Engineering a Minibinder Against a MarR Family Regulator

The surface covered by the binder was mostly helical, with patches of aromatic and aliphatic side chains bordered by charged ones. It belonged to a DNA-binding transcriptional regulator of the MarR family from Paenibacillus.

Target sequence: MPRKDFAINPRAYISFSDQIKQFYQDEMSKLAAVELKPSQARMLHFLADFEGLHQREACEIFGVGASTMSEMLTGMEKEGYIWREVNPQNKRMIFIRLTDKGREAAERIRALFDDYCLSFMEHFTADEIREFERLLLKFSRS

Starting binder sequence: MRRRRRALIKGIRLAFRLAKLRKEAAGGDDPEMRLIKAFAFEAGEDLMEAAAAEGDEADRYLDLAEYQIEKGEEILERRRRR

Folding the sequences together gives this model.
């Protein structure tokens, strides 16, 4: 097989990975410019699509403890981005809701993020993924 | 050098698993599918954090993304057995 026609060039892929890292670092600097803590920005970005989860579910999804989540949500509520709705039938069920300010912030944050790596991966079949991994492992051993 | 390449390969493997998970969840909006989508969403964010980080911090984000992907895959596996 000619190397110049190789469907996945290992050198090109490593360069692509470095470009994704630079792109992500550039996007994070834009978040700093909008006066939001990175954790708050990630939560707003999440809630834009997943509003209505209760607080315990958010802990599980984010992989953080209850006290860490509660502290973050309290700060966001104080800043006017969210409010918390207690289920009247189960007061331990606390749902996370966006305010209008929160929705506006979440939309601006969404505009700042683009998942190029994951979009790229969605275009491959399982067989193509296995071949890609094989080539990467072959390259990484050198 | 070797650590960076190993972390890179793990990140790519996780990204492929994540893309598959998202594709499997794209066809539904029931509560289990929404939960899979939520785990997949945070896994994507943590993979991006790993790509921007180095050393122990990158490994920590890769572990977190792997956890989130596994949770989504567990829910999907449960559905397929029904």

All structures and outcomes described here were predicted by computation, and none was checked in the laboratory.

The 82-residue binder had three helices. Helix 1 lay against target residues including Y13, M121, F132 and L136. Helix 2 ran from the target's F46, F50 and I61, past R42, to Y24, while helix 3 hydrogen-bonded to the target backbone at E60 and I61. A script chose the mutations, and each mutant was built from and compared with the incumbent, the best design so far.

1. F41->W/Y67->R was predicted to destabilize the complex severely. Binder F41, on helix 2, had rested against target H45, F46 and F50, and Y67, on helix 3, had hydrogen-bonded to the backbone of target E60. The mutant could not be placed reliably. Tryptophan may have been too bulky for the aromatic patch, but the loss of the tyrosine could also have mattered.

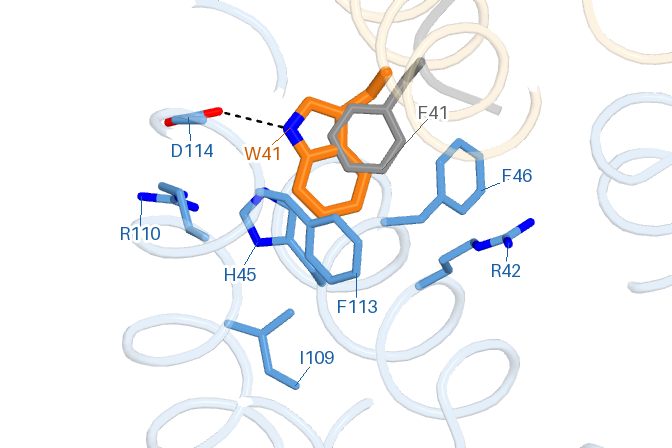
F41->W, with the old side chain in gray, the new one in orange and target residues, including R42, H45, F46 and F113, in blue. In every panel, a dashed line is a polar contact in that particular model; only those that persist from model to model count as bonds in the text.

2. L8->E outperformed the starting design in silico and became the incumbent. The helix 1 leucine had touched target S17, whereas the glutamate found no lasting partner on the target, so the contacts did not explain the gain. One possibility was that a negative charge suited the arginine-rich start of the binder's own helix.

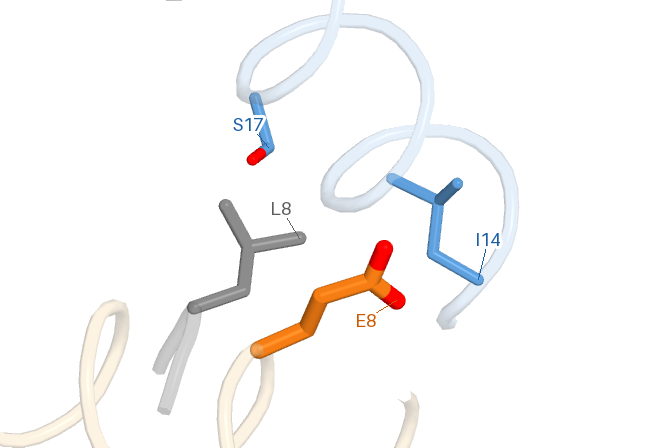
L8->E beside target I14 and S17.

3. L35->D/F41->V/E54->I underperformed badly in silico. Binder L35, on helix 2, had met target I61, F41 had occupied the aromatic patch, and loop residue E54 had only grazed target K21. No dependable binding mode remained. Charging one hydrophobic position and shrinking another probably undermined helix 2, although the individual effects could not be separated.

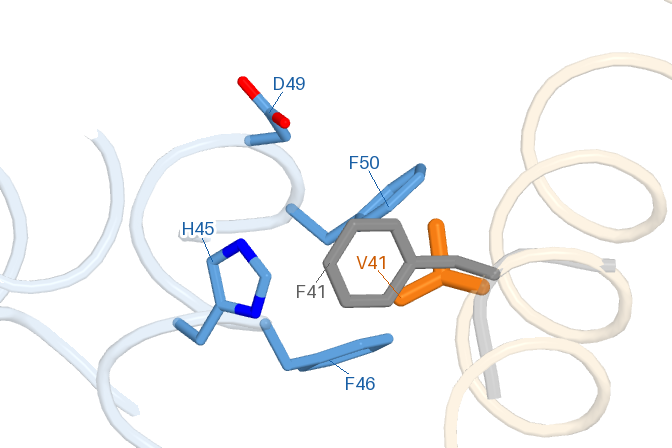
F41->V, overlaid on the incumbent's pose, with target H45, F46, D49 and F50.

4. A large destabilization was predicted for A38->K/F39->V/E42->G. On helix 2, A38 had nestled among target F46, F50 and I61, F39 had covered target E60 and I61, and E42 had formed a salt bridge with target R42. The mutant's placement was uncertain. Crowding by lysine, the lost ring and salt bridge, and glycine's weak preference for helices were all plausible causes.

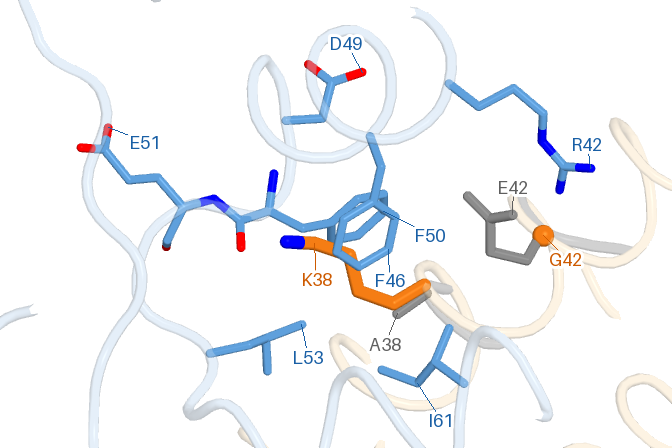
A38->K/E42->G, overlaid on the incumbent's pose, near target R42, F46, F50 and I61.

5. With K37->A/E54->Y, the binder underperformed by a wide margin in silico. K37, on helix 2, had leaned on target F50, while binder E54 scarcely reached target K21. No convincing complex emerged. Lysine's methylene groups can cover an aromatic ring, and alanine may have removed that cover, but these modest contacts did not fully explain so large a loss.

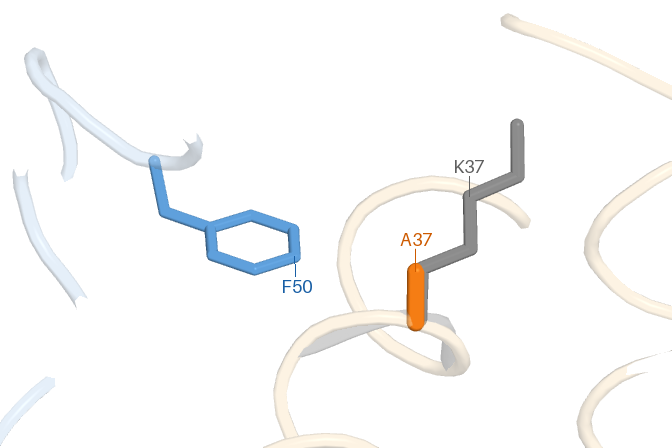
K37->A, overlaid on the incumbent's pose, beside target F50.

6. F41->L alone was predicted to destabilize the complex greatly. Leucine still met target F46 and F50 but lost H45, and the binder shifted on the target. Hydrophobicity alone therefore seemed insufficient here, and the reach and flat face of phenylalanine probably mattered too.

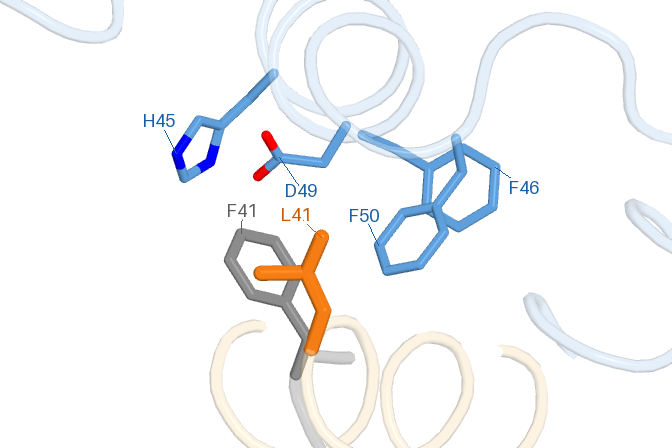
F41->L with target H45, F46, D49 and F50.

7. E8->L/E49->A/L64->Q underperformed the incumbent in silico. The restored L8 touched target Y13, and Q64, on helix 3, replaced a glancing contact with a hydrogen bond to the backbone of target F62. The binder shifted and gained other helix 1 contacts. On helix 2, however, A49 kept only the packing against target Y24, losing glutamate's hydrogen bond to it and the salt bridge with target R42. Those losses may have outweighed the gains.

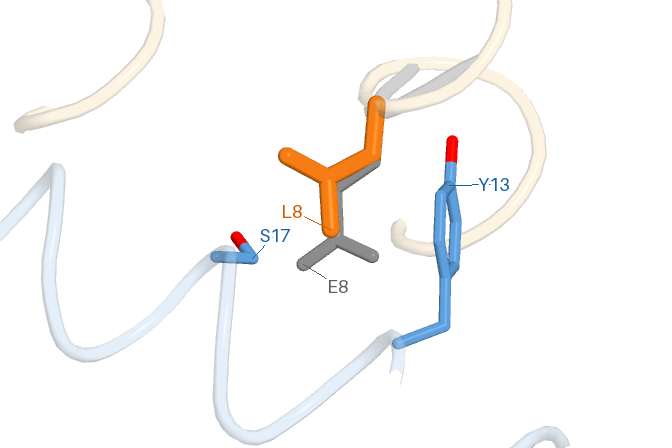
E8->L near target Y13 and S17, with the old binder overlaid on the new pose.

8. E42->Y/A51->W was predicted to be strongly destabilizing. Binder E42 had paired with target R42 while lying against F46, I61 and F62. Binder A51, late in helix 2, had just brushed target I20 and K21. The mutant had no trustworthy orientation, perhaps because the charge pair was gone or because one of the large rings did not fit.

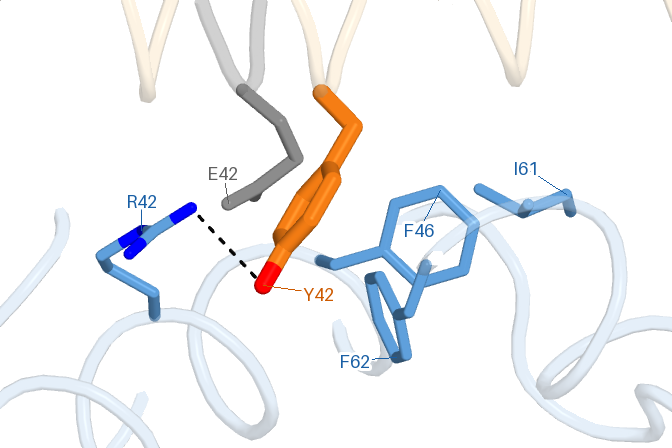
E42->Y among target R42, F46, I61 and F62.

9. In silico, F39->L/F41->W/Q68->W underperformed heavily. Binder F39 and F41 had spanned the surface around target I61 and F46, and Q68, on helix 3, had hydrogen-bonded to the I61 backbone. The model could not settle on a complex. All the replacements were hydrophobic, which suggested that this region required particular shapes as well as nonpolar surface.

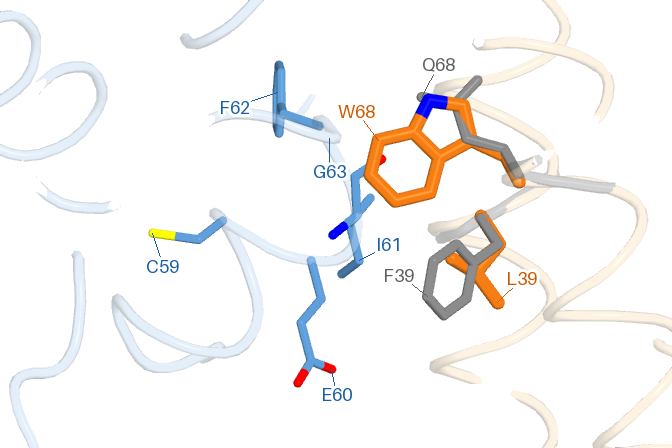
Q68->W/F39->L, overlaid on the incumbent's pose, near target E60, I61 and F62.

10. For A38->E/F41->D, the prediction was a severe destabilization. Both binder positions had contacted target F46 and F50, and the mutant lacked a reliable placement. Carboxylates are costly to remove from water, so burying them against these rings was probably unfavorable, especially near target D49.

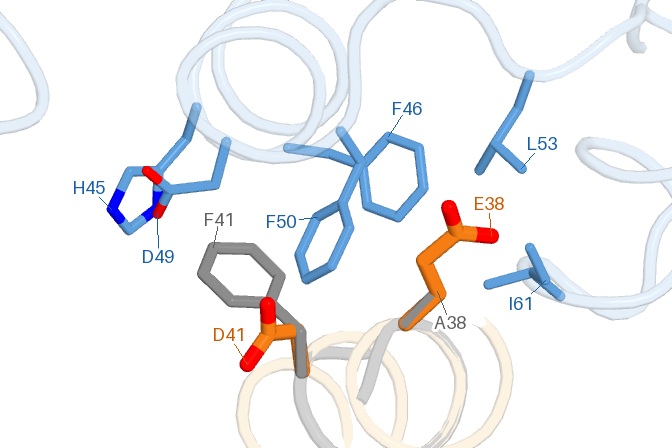
F41->D/A38->E, overlaid on the incumbent's pose, with target H45, F46, D49, F50 and I61.

11. E45->D/D46->N/Q68->R greatly underperformed in silico. On helix 2, E45 had lightly touched target R42, H45 and F113, and D46 had formed a salt bridge with R42. Binder Q68 had bonded to the target backbone. No clear binding mode was found. Neutralizing D46 while adding an arginine may have made the binder less complementary to the positive charge of R42.

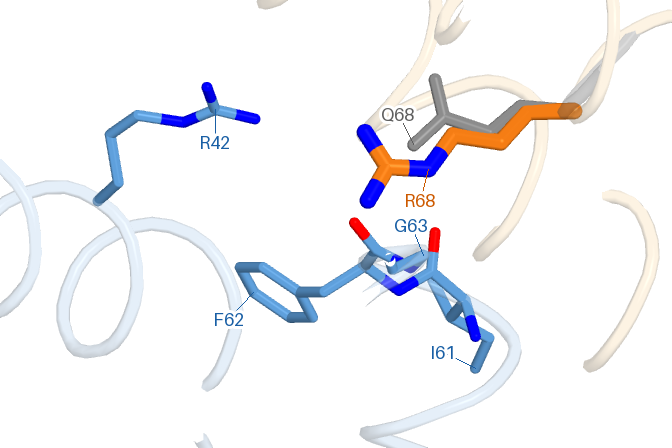
Q68->R, overlaid on the incumbent's pose, with target R42, I61, F62 and G63.

12. F41->H/E73->A was predicted to destabilize the complex sharply. Binder E73, on helix 3, had made no persistent contact with the target, unlike F41 in the aromatic patch. The mutant could not be positioned with confidence. Histidine was the likelier cause, although this pair alone could not establish that.

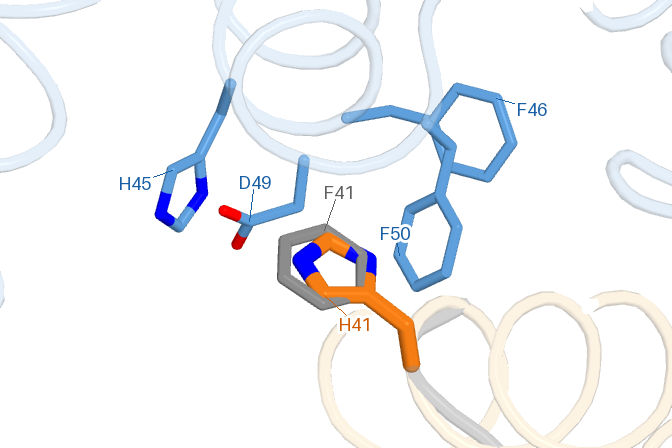
F41->H, overlaid on the incumbent's pose, with target H45, F46, D49 and F50.

13. R34->F performed about as well as the incumbent in silico and was not retained. The arginine, early in helix 2, had skimmed target D49, F50 and E51, and phenylalanine settled against F50 and L53. Elsewhere, binder I12 lost target Y13 and binder L35 lost target I61, which may have cancelled the local gain.

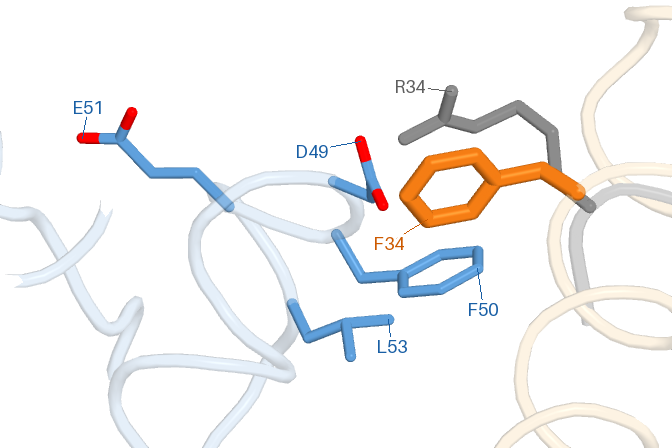
R34->F beside target D49, F50, E51 and L53.

14. On its own, F41->H underperformed drastically in silico. Phenylalanine's packing against target H45, F46 and F50 gave way to an ill-defined complex, so this mutation was sufficient for a loss like that of mutant 12. Histidine is flat and aromatic, but it was probably too small and polar for the patch.

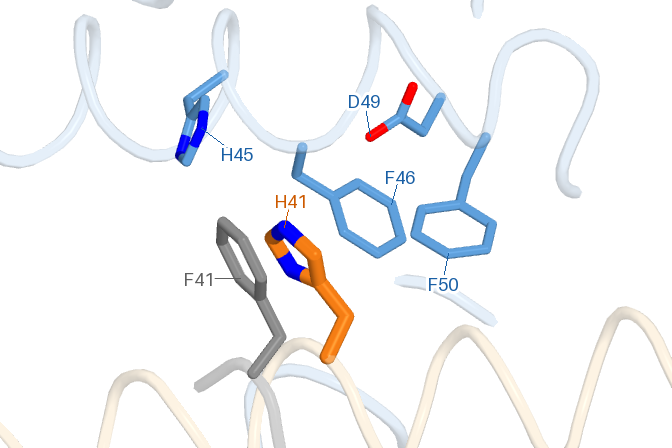
F41->H with target H45, F46, D49 and F50.

15. R5->L/E45->M was predicted to stabilize the complex, and both mutations were carried forward. On helix 1, R5 had lacked a regular partner, whereas leucine reached target Y13 and F139. Methionine turned the marginal contacts of binder E45 into packing against target R42 and F113. Each mutation replaced an underused charged residue with a hydrophobic one beside target rings, and either or both could have supplied the gain.

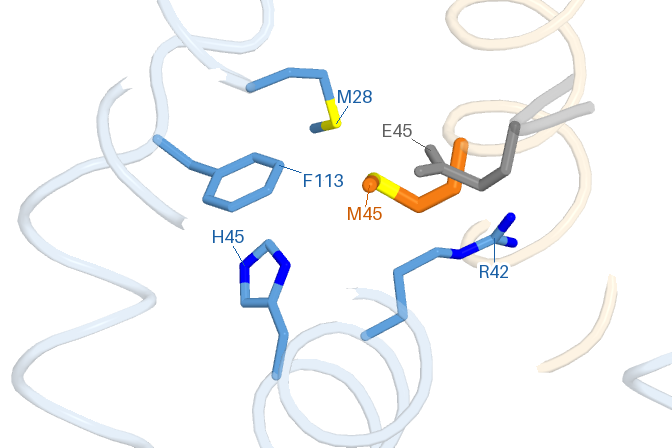
E45->M among target M28, R42, H45 and F113.

16. E8->L/I9->L/E54->D outperformed the incumbent in silico and replaced it. Binder E8 had by then acquired contact with target Y13 and a hydrogen bond to S17, which leucine traded for faint contacts. Its neighbor L9 lay against target E133, L136 and L137, where isoleucine had hardly engaged the surface. In the loop, D54 formed a salt bridge with target K21 that the incumbent lacked. Binder A15, R34 and M48 also gained contacts. Better fit at positions 9 and 54 was a plausible explanation, but neither change was isolated.

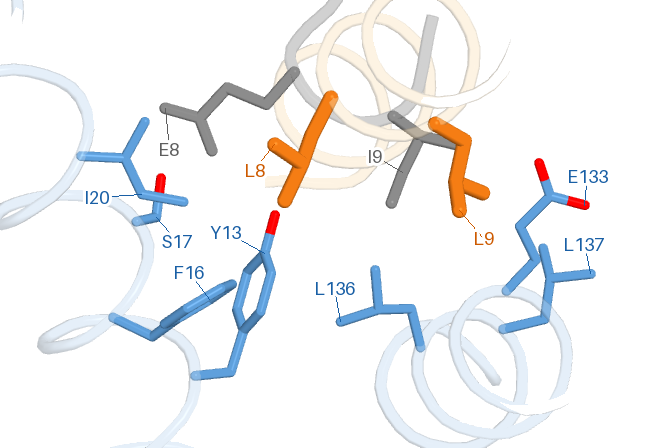
I9->L/E8->L near target Y13, S17, E133, L136 and L137.

17. A major destabilization was predicted for E42->V/A52->T/Y61->E. Valine preserved packing against target F46, I61 and F62 but could not form the salt bridge with R42. Binder T52, on helix 2, reached target K21 while losing Q25 and its hydrogen bond, and binder E61, on helix 3, gave up a slight contact with target R42. Binder M45 also lost target M28 and F113. The missing salt bridge was a likely contributor, consistent with mutants 4 and 8, though E42 was never changed alone.

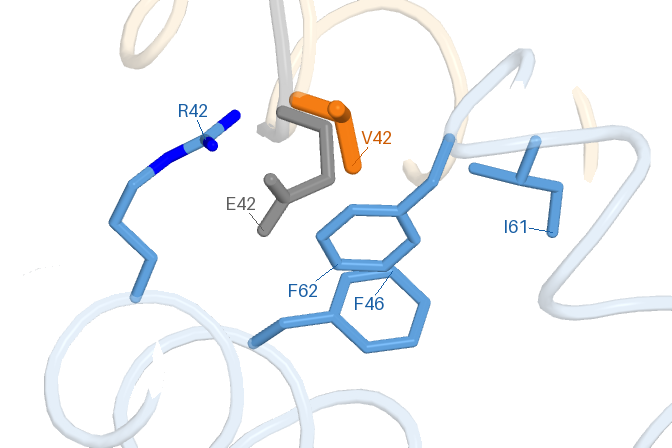
E42->V among target R42, F46, I61 and F62.

18. L9->I/R22->Q/M45->Q underperformed in silico. Isoleucine retained only target L136, and Q22, on helix 1, lost arginine's weak contacts with target D115 and L118. Binder M45 had fitted among target M28, R42, H45 and F113, a site that glutamine merely grazed, and binder M48 lost target E27 and F113. Since glutamine resembles methionine in length, the result suggested a nonpolar preference at position 45, although the other mutations may have contributed.

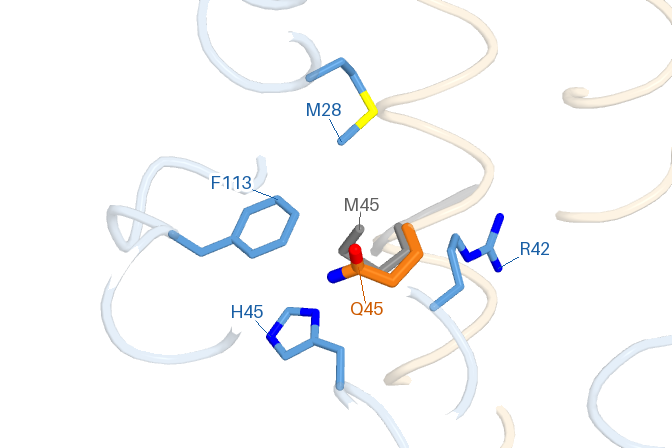
M45->Q among target M28, R42, H45 and F113.

The best design overall was mutant 16, which far outperformed the start in silico and had a confidently predicted interface. It carried R5->L/I9->L/E45->M/E54->D, with position 8 restored to leucine.

Final binder sequence: MRRRLRALLKGIRLAFRLAKLRKEAAGGDDPEMRLIKAFAFEAGMDLMEAAAADGDEADRYLDLAEYQIEKGEEILERRRRR

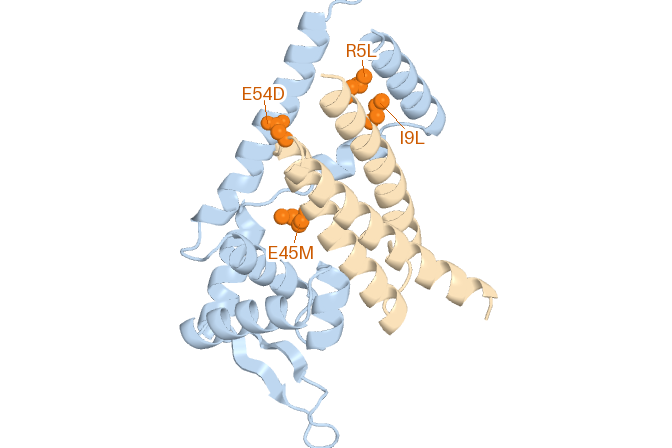
The final complex, with the target in pale blue, the binder in pale orange and side chains that differ from the start as orange spheres.

The predictions favored a binder anchored by helix 2 on target H45, F46, F50 and I61. The clearest requirement was phenylalanine at binder position 41, where leucine and histidine each caused a large computed loss. Combined mutations gave weaker support for a small residue at 38 and for the packing of binder L35, K37 and F39. Around target R42, the favored arrangement placed acidic side chains at binder positions 42, 46 and 49, with methionine at 45 reaching target M28 and F113.

Farther out, the preferred binder had leucines at 5 and 9 against target Y13 and the L136 region, and aspartate at 54 opposite target K21. It kept Y67 and Q68 as hydrogen-bond donors to the target backbone. The predictions disfavored designs that put charge into the aromatic patch, changed the size or polarity of binder F41, or removed the acidic partners of target R42.